Researcher: The target is a TfoX/Sxy family protein from Pseudomonadota: MAVSEDYVDYVRELLAWVTGLGSKRMFGGVGMSSEGVSFAVLIDDTLYLKADDRNRPMFEAGGAEIFSYQRQGKTQTMSYWSVPGDVLEDPDLLRQWAETALDAAFRAKR

The starting antibody Fv is: VH: QVQLVQSGAEVKKPGASVKVSCKASGYTFTTYGIVWVRQAPGQGLEWMGDLEFDIDLTFYSENFKGRVTMTRDTSTSTVYMELSSLRSEDTAVYYCAREDGYYTKLDHWGQGTLVTVSS VL: DIQMTQSPSSLSASVGDRVTITCQASQDIDKFLSWYQQKPGKAPKLLIYYSDKLADGVPSRFSGSGSGQDYTLTISSLQPEDFATYYCLQYYDVQPTFGQGTKLEIK

Where does it sit?

Modeller: On the strand and loop from Lys24 to Gly28, reaching toward the N-terminus and the stretch from Tyr69 to Gln72. Both chains surround Phe27. Binder residues carry HC (heavy chain) or LC (light chain), the rest are the target's, and numbering is sequential along each chain. Every structure and outcome here is computed, not measured.

Researcher: Taking that as the baseline, would you expect HC Gly33Asp, HC Val35Asp and LC Asp30Pro to loosen its hold?

Modeller: Yes, the predicted hold loosens, and no reliable pose emerges. HC Gly33 and LC Asp30 only graze Lys24 and Glu5, respectively, but HC Val35 lies against Phe27. Burying a charge beside that ring may be costly.

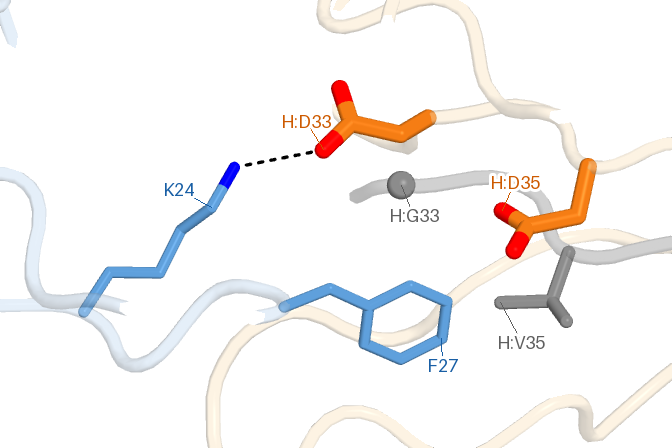
HC Val35Asp and Gly33Asp near Lys24 and Phe27, with old side chains gray, new ones orange and target residues blue. Each close-up shows one of several predicted models, with close polar atoms joined by dashes; the text counts only contacts that most of the models share.

Researcher: Would you call a candidate with HC Gly101Ile and HC Leu106Pro stronger or weaker?

Modeller: Weaker, by prediction, with no dependable pose. HC Gly101 makes a backbone hydrogen bond with Arg25, and HC Leu106 brushes Phe27. Either a branched side chain or a rigid proline could distort their loop, CDR-H3.

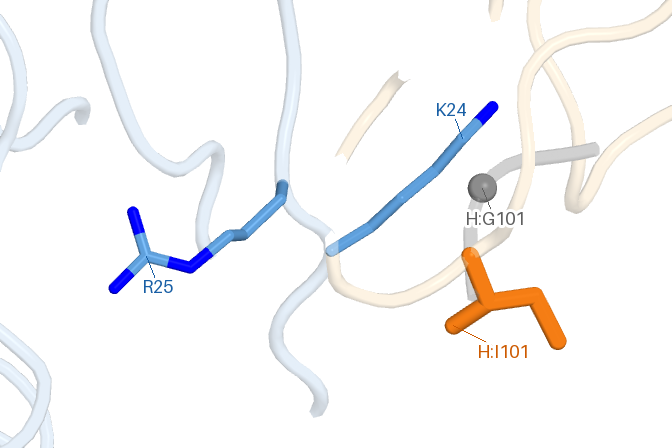
HC Gly101Ile beside Lys24 and Arg25.

Researcher: What would you expect from HC Asp100Ile, LC Tyr91Asp and LC Tyr92Lys?

Modeller: Likely weaker binding, and the placement is uncertain. HC Asp100 has no lasting contact, but the tyrosines rest on Phe27 and Ala2, respectively. Charges probably suit those nonpolar partners poorly.

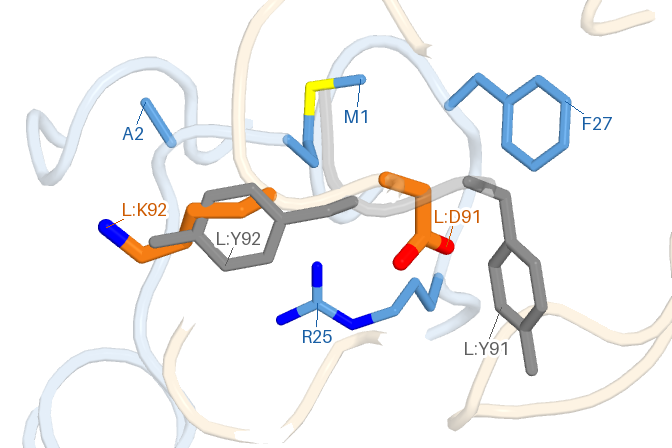
LC Tyr91Asp and Tyr92Lys with Met1, Ala2, Arg25 and Phe27.

Researcher: Does the candidate with HC Gly101Leu, HC Tyr103Phe and LC Tyr92Trp hold on more tightly?

Modeller: Seemingly not; its modelled grip loosens, without a trustworthy pose. HC Tyr103 hardly meets Arg25, and LC Tyr92 lies on Ala2. Both stay aromatic, so I suspect crowding where HC Gly101 meets the strand, though nothing is isolated.

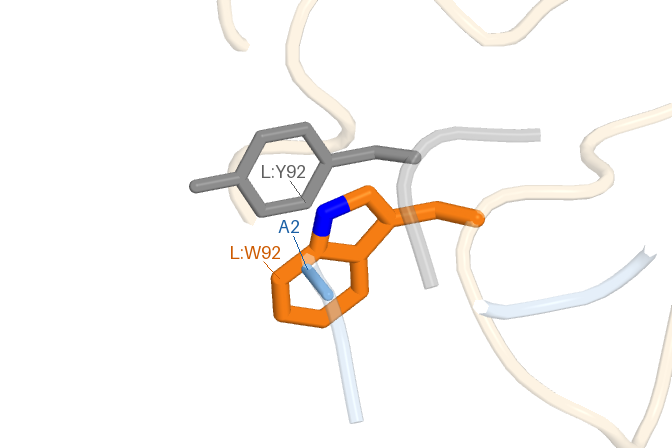
LC Tyr92Trp next to Ala2.

Researcher: With HC Glu99Phe, LC Phe32His and LC Val94Ile, would it lose grip?

Modeller: No, its predicted grip tightens, making this the baseline. HC Glu99 only skims the site, whereas phenylalanine packs against Phe27, plausibly a better partner for a ring. LC 32 moves from Glu5 and Arg25 to Ala2, and LC 94 from Gly28 to Phe67 and Tyr69. LC Tyr92 gains a backbone bond with Ala2, while HC Thr31 loses its bond to Lys24. No one mutation can take the credit.

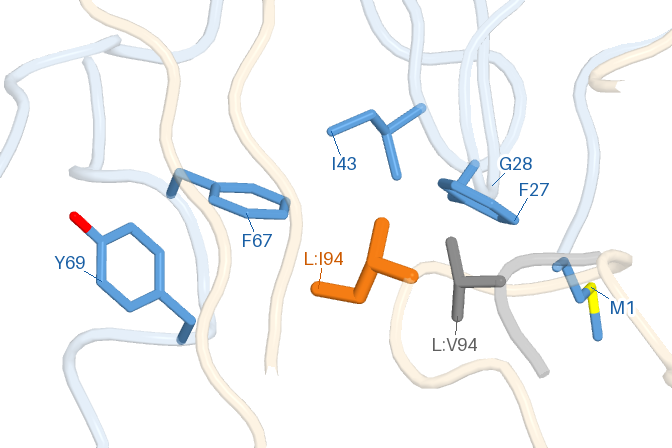
LC Val94Ile among Phe27, Gly28, Phe67 and Tyr69.

Researcher: Any binding benefit from HC Phe59Leu and LC Pro96Ser?

Modeller: None. The pair is a predicted liability, with no settled pose. HC Phe59 covers Met26 and Met78, and LC Pro96 touches Phe27. Smaller or more polar replacements may thin that hydrophobic packing.

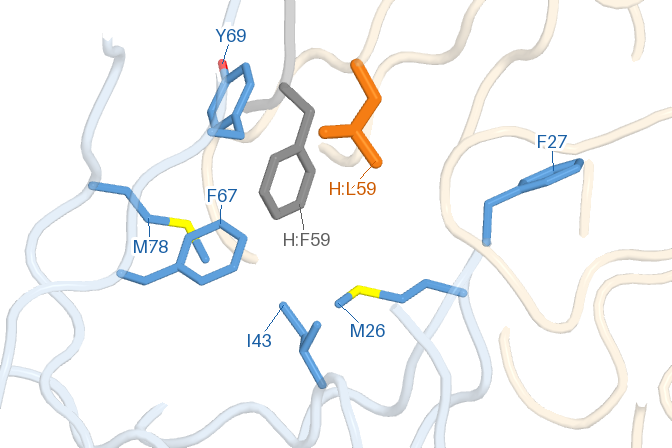
HC Phe59Leu near Met26 and Met78.

Researcher: Would you expect HC Thr104Glu to loosen the hold?

Modeller: No, it tightens the predicted hold and joins the baseline. Threonine touches Phe27; glutamate lies along Arg25, whose positive charge may outweigh repulsion from nearby Glu5. The pose also shifts, restoring the HC Thr31 bond to Lys24 and bringing HC Ile55 onto Met26 and Val41, while some contacts with Met1, Met78 and Tyr80 go.

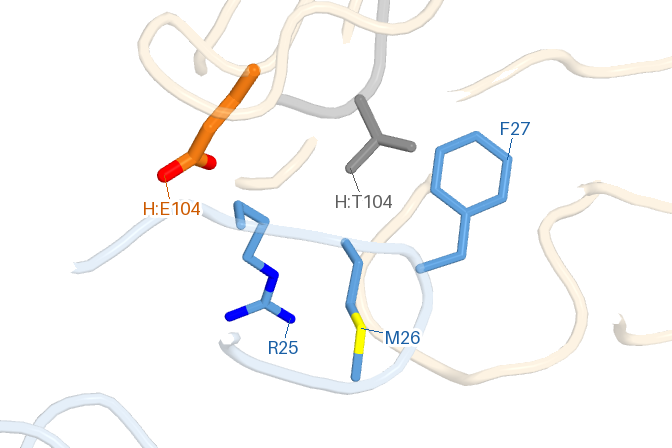
HC Thr104Glu beside Arg25, Met26 and Phe27.

Researcher: Stronger or weaker with LC Asp93Ser?

Modeller: Neither; it is predicted to be comparable, so the baseline stands. Both residues bond to Gly28 backbone to backbone, which probably makes the side chain secondary.

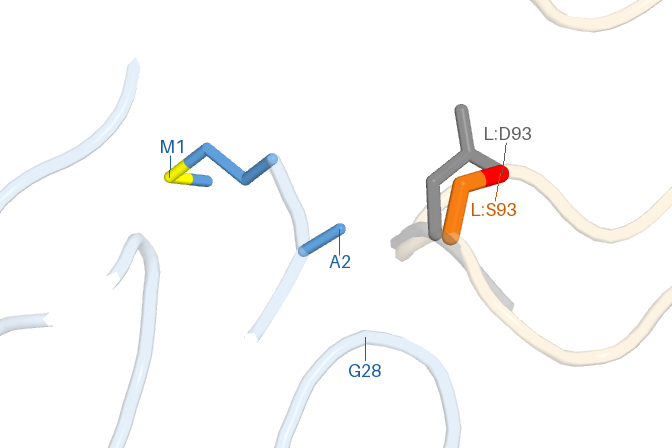
LC Asp93Ser with Met1, Ala2 and Gly28.

Researcher: What would you expect from LC Asp93Ser together with HC Thr58Ile and LC Pro96Ala?

Modeller: Probably stronger binding, and all three enter the baseline. Alanine keeps proline's contact with Phe27, and HC Trp47 now reaches the ring too, perhaps enclosing it better. Yet HC 58 and LC 93 lose their backbone bonds to Tyr69 and Gly28, so the contacts explain the gain only partly. The serine alone is neutral, which points toward the other mutations or the combination.

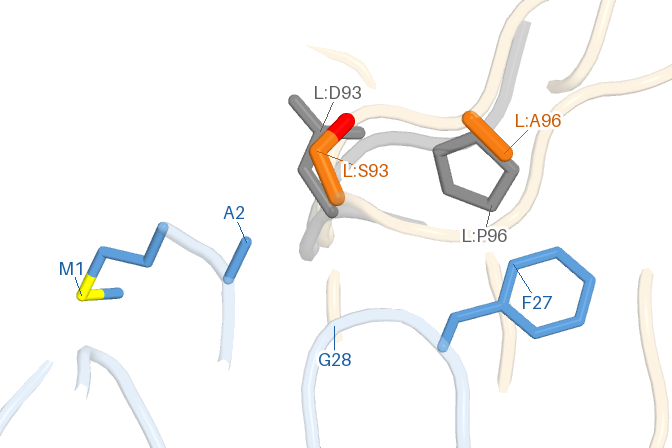
LC Asp93Ser and Pro96Ala around Ala2, Phe27 and Gly28.

Researcher: Does the candidate with HC Phe99Leu and LC Tyr92Phe hold more tightly?

Modeller: Seemingly not; its modelled grip loosens sharply. HC Phe99 now spans Arg25, Met26 and Phe27, and leucine keeps only Phe27. LC 92 stays on Ala2 and adds a backbone bond, while HC Asp54 loses a hydrogen bond to Ser38. Other side chains reach Phe27, but apparently cannot compensate.

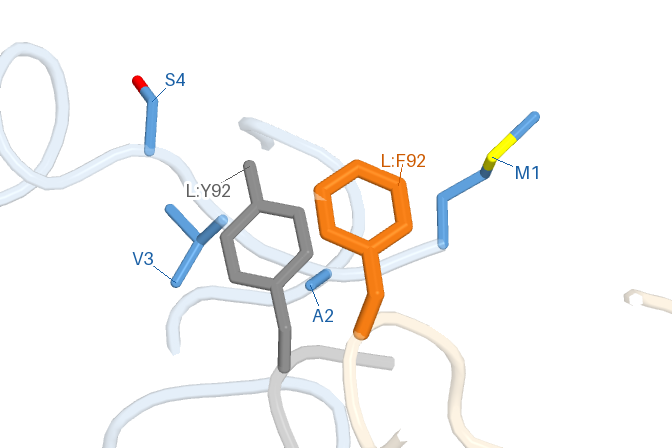
LC Tyr92Phe beside Met1, Ala2 and Val3.

Researcher: Would it lose grip with HC Phe99Leu, LC Asp30Glu and LC Ile94Gly?

Modeller: Yes, the predicted loss is large. Leucine again reaches only Phe27. Glycine keeps a backbone bond with Met1 but gives up isoleucine's packing there. LC Glu30 gains a hydrogen bond to Glu5's backbone, though the like charges remain close. Two steep drops sharing HC Leu99 suggest that the ring matters, without proving it.

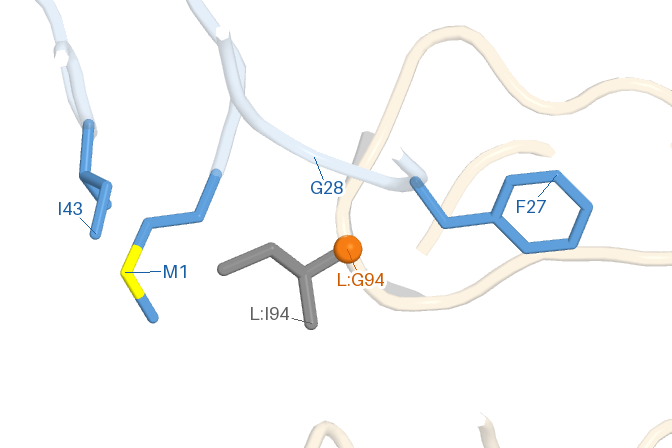
LC Ile94Gly near Met1, Gly28 and Ile43.

Researcher: Any benefit from HC Gly101Ala?

Modeller: None; it is a major predicted liability. Alanine touches Lys24, but the backbone bond with Arg25 disappears, as do the HC Thr31 and HC Tyr102 contacts with Lys24. Even a methyl group seems to prevent close backbone pairing, which fits the isoleucine and leucine candidates too.

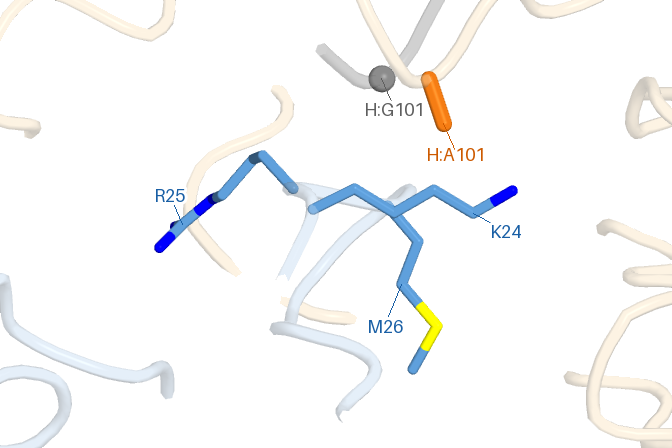
HC Gly101Ala against Lys24, Arg25 and Met26.

Researcher: Would you expect HC Leu57Pro, HC Leu106Pro and LC Ala96Ser to loosen the hold?

Modeller: Yes, greatly in the prediction, and no convincing pose remains. HC Leu57 sits on Met26 and Met78, LC Ala96 on Phe27, and HC Leu106 has no steady contact. Prolines may bend the loops, and serine puts a hydroxyl by the ring.

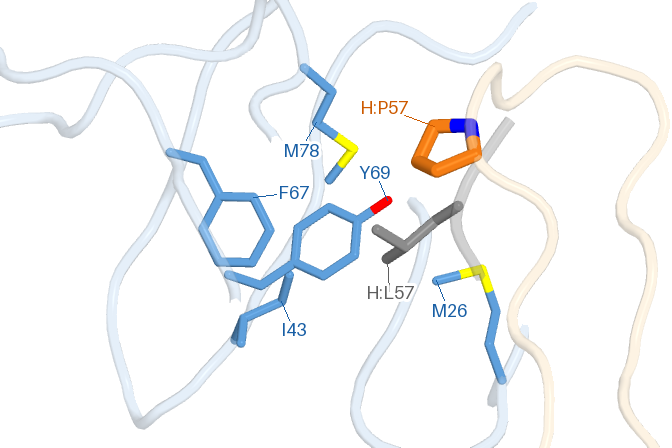
HC Leu57Pro near Met26, Phe67 and Met78.

Researcher: Stronger or weaker with HC Glu52Asp and LC Ile94Val?

Modeller: Stronger, as modelled, so both join the baseline. The shorter acid keeps the salt bridge with Lys24. Valine, the starting residue, keeps isoleucine's Met1 contacts and adds Gly28 and Ile43. HC Ile55 gains packing on Lys24 and Gly31 and a backbone bond to Tyr80. Shorter side chains may allow closer seating.

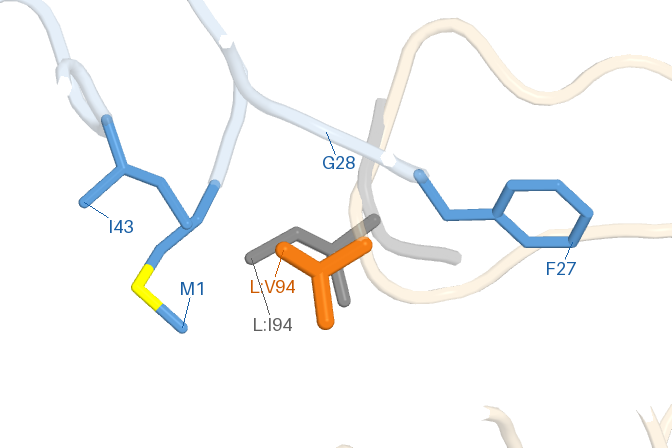
LC Ile94Val with Met1, Gly28 and Ile43.

Researcher: What would you expect from HC Thr31Asn, HC Val35Tyr and HC Phe99Ile?

Modeller: Much weaker binding, likely, and no secure pose. HC Thr31 bonds to Lys24 through its backbone, which asparagine could also do. The other two border Phe27, where tyrosine may crowd the ring and isoleucine may cover too little.

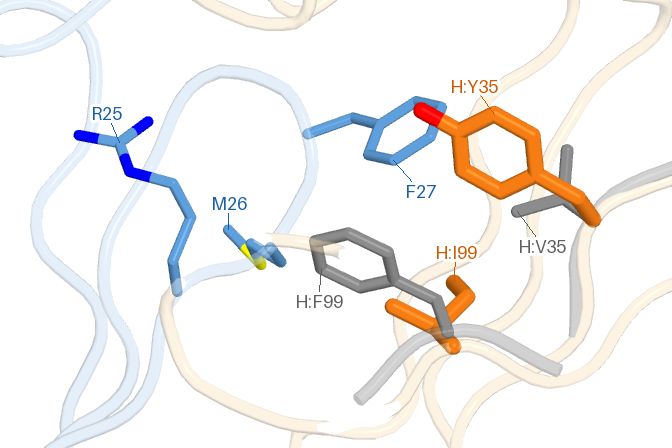
HC Phe99Ile and Val35Tyr, laid onto the baseline's pose, with Arg25, Met26 and Phe27.

Researcher: Does the candidate with HC Tyr103Lys and LC Val94Ile hold more tightly?

Modeller: Seemingly not; its predicted grip stays similar, and the baseline stands. Neither residue at HC 103 engages the target steadily. Isoleucine keeps Met1 and Gly28 but loses Ile43, while HC Phe59 picks up Met26. Either branched residue appears acceptable at LC 94.

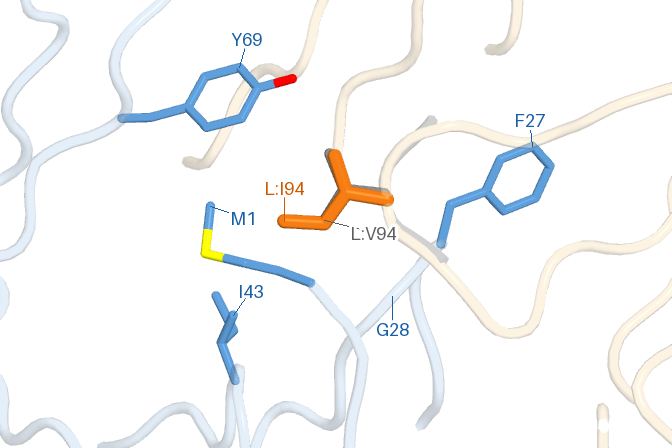
LC Val94Ile beside Met1, Gly28 and Ile43.

Researcher: Which design is best overall?

Modeller: The one carrying HC Glu52Asp, Thr58Ile, Glu99Phe and Thr104Glu with LC Phe32His, Asp93Ser and Pro96Ala. It has a confident modelled interface and is predicted to bind far better than the start.

Its sequence is: VH: QVQLVQSGAEVKKPGASVKVSCKASGYTFTTYGIVWVRQAPGQGLEWMGDLDFDIDLIFYSENFKGRVTMTRDTSTSTVYMELSSLRSEDTAVYYCARFDGYYEKLDHWGQGTLVTVSS VL: DIQMTQSPSSLSASVGDRVTITCQASQDIDKHLSWYQQKPGKAPKLLIYYSDKLADGVPSRFSGSGSGQDYTLTISSLQPEDFATYYCLQYYSVQATFGQGTKLEIK

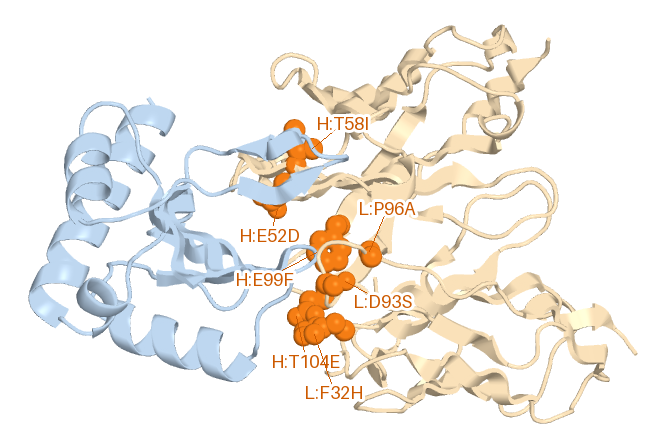
The final complex, with the target pale blue, the binder pale orange and side chains that differ from the start as orange spheres.

Researcher: So what does this target want from a binder?

Modeller: The predictions favor a mostly hydrophobic pocket for Phe27, lined by HC Val35, Trp47 and Phe99 and LC Tyr91 and Ala96. HC 101 should stay glycine, pairing with Arg25's backbone. Acids suit the basic residues: in this design HC Asp52 and Asp54 form salt bridges with Lys24, and HC Glu104 with Arg25. HC Ile55, Leu57 and Phe59 cover the nonpolar patch around Met26, Val41 and Phe67, and valine or isoleucine at LC 94 meets Met1. LC 93 and HC 103 look more forgiving.

The clearest thing to avoid is a side chain at HC 101. On evidence from combined mutations, the predictions also disfavor aliphatic replacements for HC Phe99, charge or bulk at HC 35, charge at LC 91, serine at LC 96, and proline at HC 57 or 106.